# Fitting a minibinder to a bacterial DUF4160 protein

A phenylalanine sits on a helical stretch of the target, a bacterial DUF4160 domain-containing protein, offering its ring beside a tyrosine and a group of strands. A 71-residue helical minibinder lies across this site.

Target sequence: MPTVKNISSPYRFFFYSFDCNEPMHVHVQRERMACKFWLEPIALSKNHGFTSKELNTIREIIYNNRNKIVEAWHEHCGEASRSEN

Starting binder: MTKEEKILALAIALANEAGDDEANNFYFNILRVKFPGKSHQETGDIFFDFVGEGMKLYDELEKALKEKFNQ

Nobody has measured binding here; every structure and outcome is a model's prediction. Each mutant is built on and compared with the reference, the best design so far. All mutations are in the binder.

## 1. F28Y

Binder F28, in helix 2, rests against that phenylalanine, target F18. What does adding a hydroxyl with F28Y do?

Prediction: The mutant is more likely to bind, by the model, and becomes the reference. Y28 still touches target F18, while binder H40 loses its hydrogen bond to that residue's backbone. These contacts do not explain the gain.

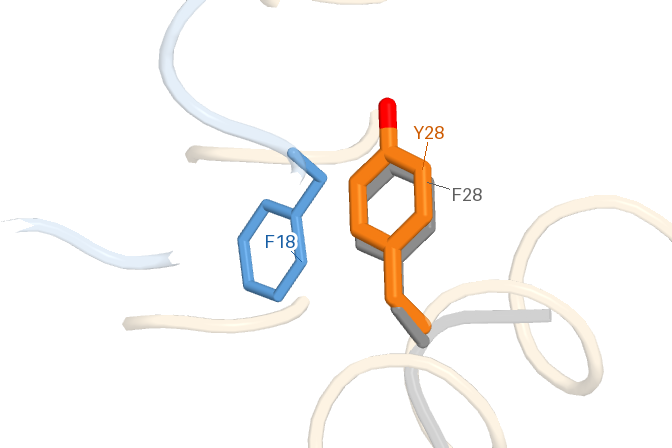
F28Y beside target F18, with the old side chain gray, the new one orange and target residues blue. Each close-up shows one of several predicted models, with close polar atoms joined by dashes; the description keeps to bonds found in a majority of the models.

## 2. N25S and F48W

Binder N25, in helix 2, grazes target S17 and F18. Binder F48, in helix 3, nestles among target H27, A34, C35, K36, K46 and H48. How do N25S and F48W fare?

Prediction: They are expected to hurt. S25 still only grazes the target. W48 reaches target N47 but loses H27, A34 and a backbone hydrogen bond to H48, and salt bridges to target K36 and K46 disappear. The larger ring may fit poorly.

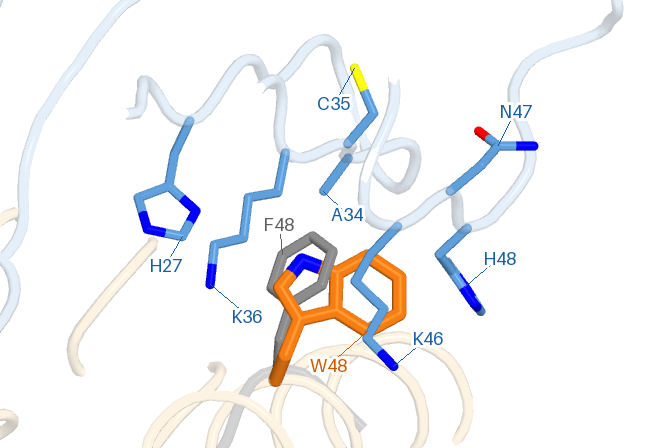
F48W among target H27, A34, C35, K36, K46, N47 and H48.

## 3. F47L and F48M

Binder F47 leans on target Y16 and F18, while binder F48 covers the strands. What happens with aliphatic replacements, F47L and F48M?

Prediction: By the model, binding is less likely. L47 keeps both partners, but M48 no longer packs against target A34 or H48. Flat rings may cover these surfaces better, though neither mutation is tested alone.

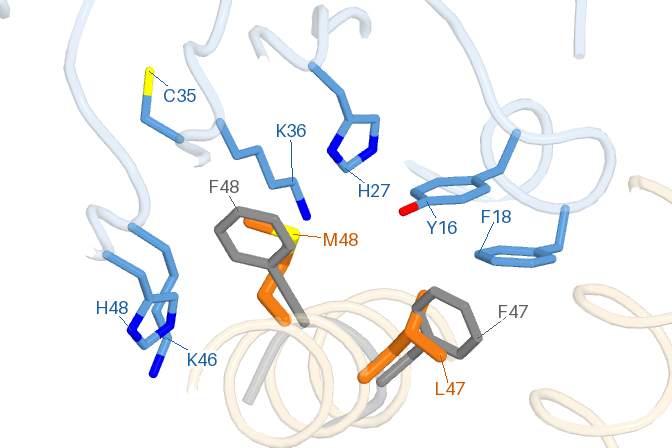
F47L and F48M near target Y16, F18, H27 and H48.

## 4. Q41R

Binder Q41, in helix 3, touches target E22 and W38. What does a positive charge, Q41R, bring?

Prediction: Little change is expected, so the reference stays. R41 keeps target W38 but loses E22, forming no salt bridge despite their opposite charges.

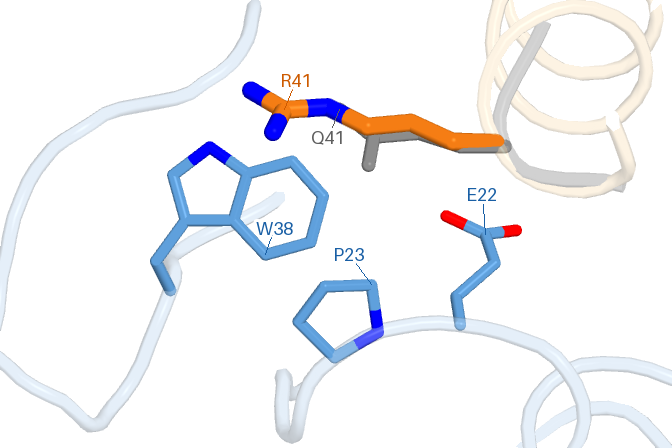
Q41R near target E22, P23 and W38.

## 5. Q41W and M55I

Binder Q41 meets target E22 and W38; farther along helix 3, M55 spans target R32, M33 and A34. What follows from Q41W with M55I?

Prediction: The pair is expected to hurt. W41 adds target P23, but I55 holds only target R32. Branched isoleucine may lack methionine's reach, although either mutation could be responsible.

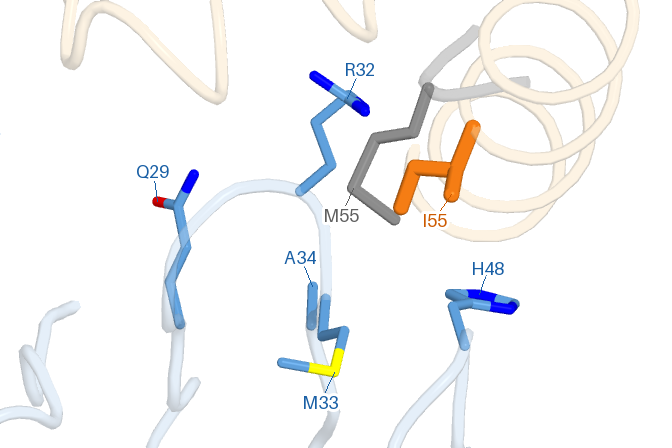
M55I near target R32, M33 and A34.

## 6. Y28I and F48Y

Binder Y28 touches target F18, and binder F48 sits on the strands. Where do Y28I and F48Y lead?

Prediction: This mutant is far less likely to bind, by the model. I28 retains target F18. Y48 gains target Y16 and a hydrogen bond to the C35 backbone, but loses A34. Removing one ring, burying a hydroxyl on the other, or both may be costly.

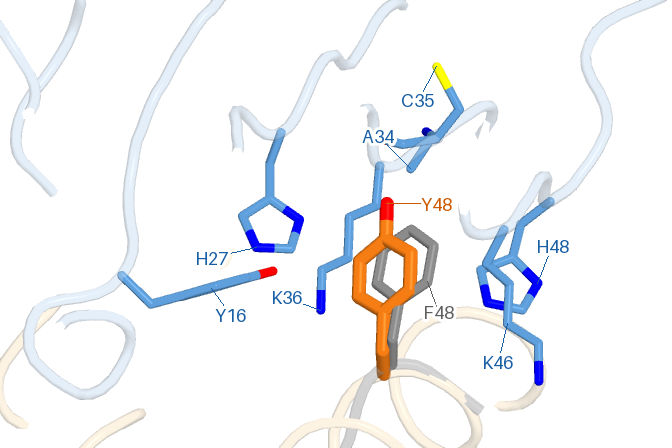
F48Y near target Y16, A34 and C35.

## 7. D49K and E62R

In helix 3, binder D49 and E62 form salt bridges with target K46 and R32, respectively. What if D49K and E62R reverse both charges?

Prediction: Binding is about as likely as before, by the model, and the reference stays. K49 has no stable partner, and R62 lies near the like-charged target R32. New hydrogen bonds elsewhere may compensate, or these bridges may contribute little.

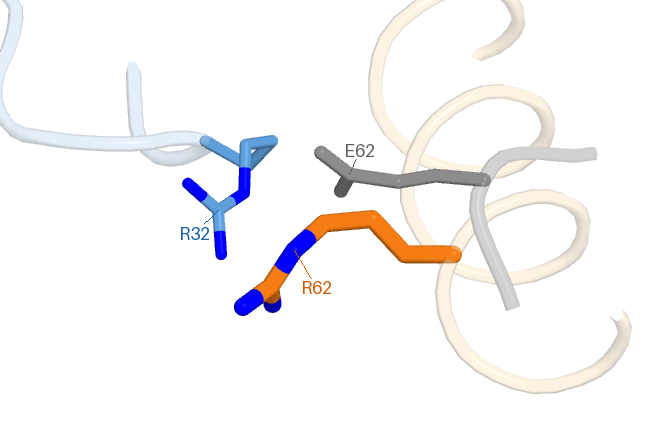
E62R beside target R32.

## 8. N16S and G44R

Binder N16, in helix 1, touches and hydrogen-bonds to target Y16. Binder G44, in helix 3, just brushes target E22. What do N16S and G44R do?

Prediction: They are expected to hurt greatly. S16 keeps those interactions, and R44 forms salt bridges with target D19 and E22. Yet the binder shifts, and its D21 loses contact with target M1. Arginine may need more room than the original placement allows.

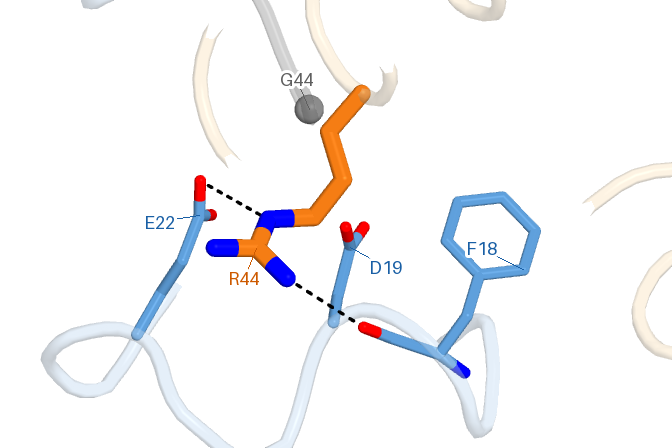
G44R near target F18, D19 and E22.

## 9. E17K and Q41E

Binder E17, in helix 1, forms a salt bridge with target R32, and binder Q41 touches target E22 and W38. How do E17K and Q41E compare?

Prediction: The model makes binding less likely. K17 has no lasting contact, and E41 keeps only target W38. Each now shares the charge of its lost partner, so repulsion is plausible.

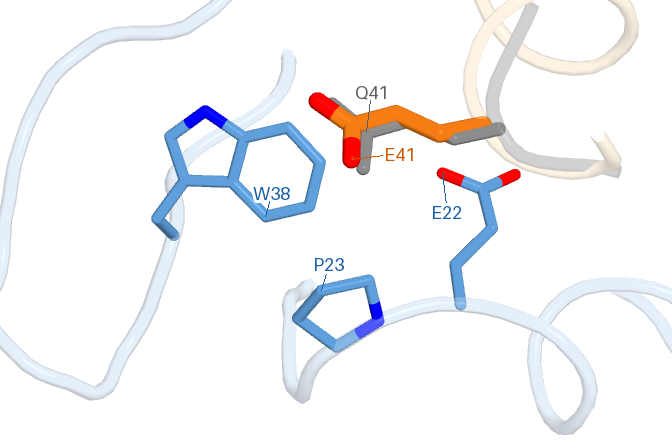
Q41E near target E22, P23 and W38.

## 10. N16T and G52A

Binder N16 hydrogen-bonds to target Y16, while binder G52, in helix 3, scarcely reaches target H48. What comes of N16T with G52A?

Prediction: The pair is expected to help and joins the reference. T16 keeps target Y16, adding contact with F14 and a backbone hydrogen bond to R12. A52 settles against target H48. Small methyl groups may fill gaps, but the contributions cannot be separated.

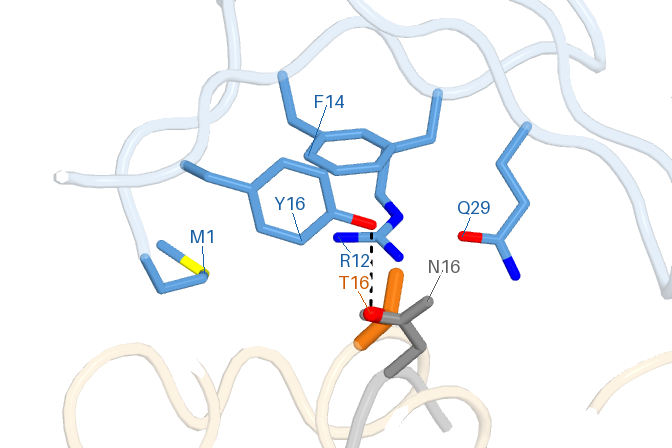
N16T near target R12, F14 and Y16.

## 11. M55D

Binder M55 now touches target Q29, R32, M33, A34 and H48. What does M55D do by placing an acid near that arginine?

Prediction: It is expected to hurt. D55 retains only target R32 and H48, without a salt bridge. A short, charged side chain probably cannot replace methionine's broad nonpolar packing.

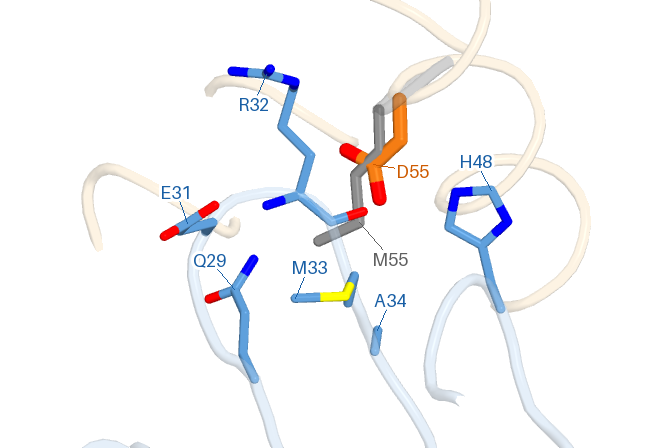
M55D near target Q29, R32, M33, A34 and H48.

## 12. Q41R

Binder Q41 still contacts target E22 and W38. How does Q41R behave on the updated reference?

Prediction: Again the expected effect is negligible, and Q41 stays. R41 touches only target W38, suggesting that contact with target E22 is dispensable.

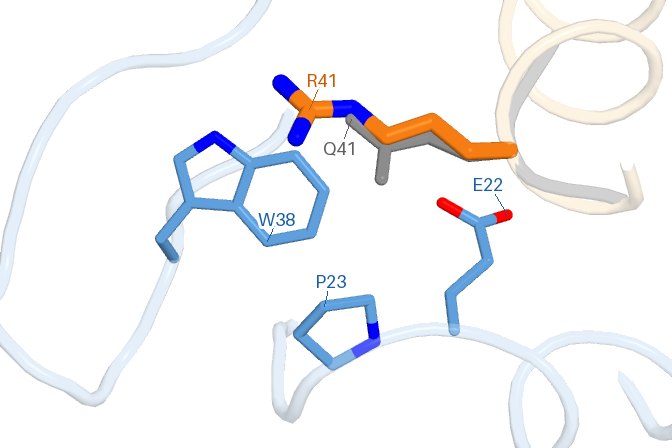
Q41R beside target E22, P23 and W38.

## 13. N25S

Binder N25 now hydrogen-bonds to target S17. What does N25S do alone?

Prediction: The model finds binding about equally likely, so N25 stays. Serine, also small and polar, preserves the bond. This points to F48W as the problem in mutant 2, though the reference differs.

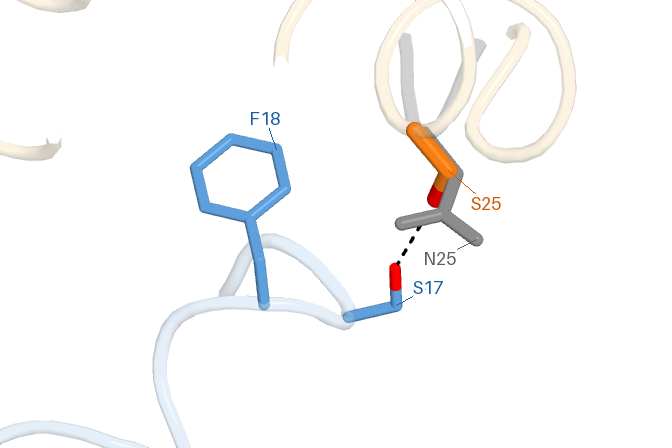
N25S near target S17 and F18.

## 14. E22D and Y28F

In helix 2, binder E22 has no regular partner, and Y28 rests on target F18. What is the effect of E22D with Y28F?

Prediction: The mutant is less likely to bind, by the model. D22 remains unengaged, F28 touches target F18, and binder H40 regains its hydrogen bond. Mutant 1 suggests that the missing hydroxyl matters, though the contacts do not show why.

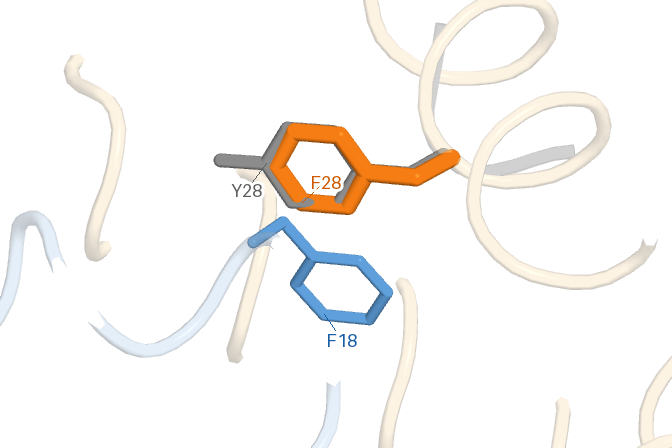
Y28F beside target F18.

## 15. D49N and Y58L

In helix 3, binder D49 pairs with the charge of target K46, and binder Y58 lies against target R32. What about D49N with Y58L?

Prediction: Together they are expected to help, and both are carried forward. N49 only skims target K46, while L58 maintains contact with target R32. Neither the bridge nor the ring seems essential, but the gain has no evident contact explanation.

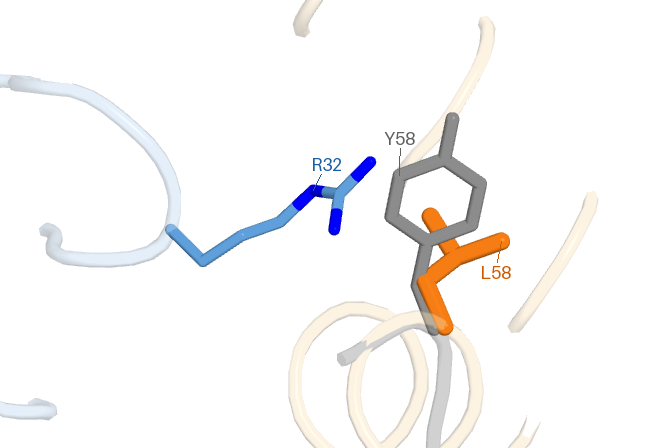
Y58L beside target R32.

## 16. Y28F and D59E

Binder Y28 meets target F18, while binder D59, in helix 3, forms a salt bridge with target R32. How do Y28F and D59E turn out?

Prediction: Binding becomes less likely, by the model. F28 keeps its partner, and E59 touches target R32 without the bridge. Either could contribute, but the result fits the earlier preference for tyrosine.

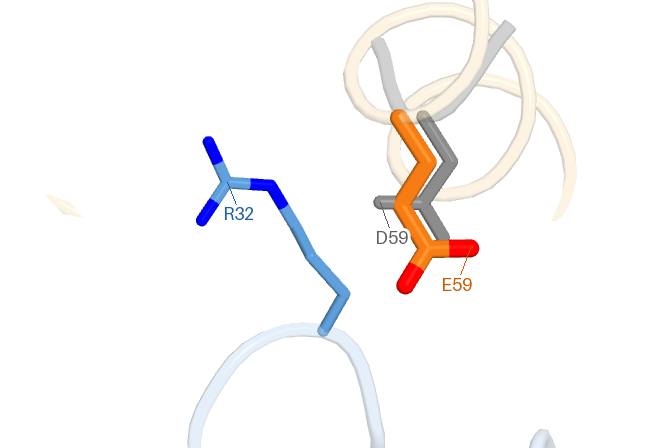
D59E beside target R32.

## 17. Q41R and D59E

Binder Q41 touches target E22 and W38, and binder D59 bridges to target R32. What happens when Q41R accompanies D59E?

Prediction: No appreciable change is expected, and the reference stands. R41 keeps target W38, and E59 hardly reaches target R32. That bridge appears expendable, implicating Y28F in mutant 16.

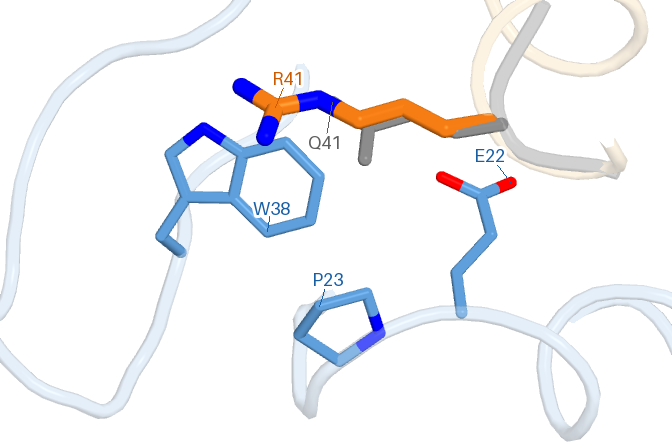
Q41R with target E22, P23 and W38.

## What the target wants from a binder

The best design is mutant 15, carrying N16T, F28Y, D49N, G52A and Y58L. By the model, it is far more likely to bind than the start, and its interface is predicted with confidence.

Final binder: MTKEEKILALAIALATEAGDDEANNFYYNILRVKFPGKSHQETGDIFFNFVAEGMKLLDELEKALKEKFNQ

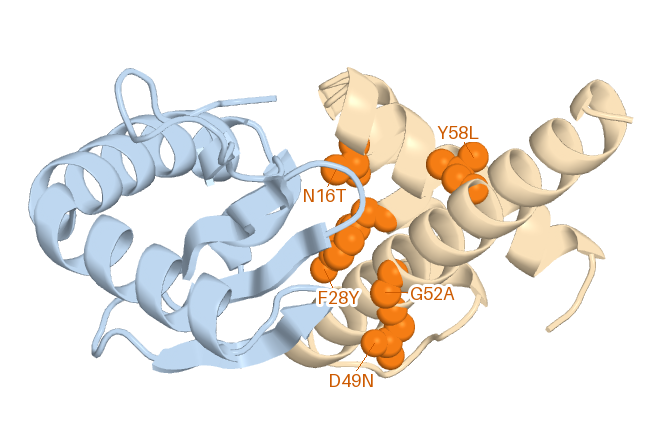
The final complex, with the target pale blue, the binder pale orange and side chains changed from the start as orange spheres.

Around target Y16 and F18, the predictions favor binder aromatics: tyrosine at 28 and, less certainly, phenylalanine at 47. Across the strands they favor phenylalanine at binder position 48 and a long, nonpolar methionine at 55. Compact T16 and A52 are favored as a pair, as are neutral N49 and aliphatic L58.

Several salt bridges appear optional, and binder positions 25 and 41 tolerate serine and arginine, respectively. The predictions disfavor aspartate at 55. Paired mutations also caution against replacing F48, adding bulk at 44, and combining lysine at 17 with glutamate at 41.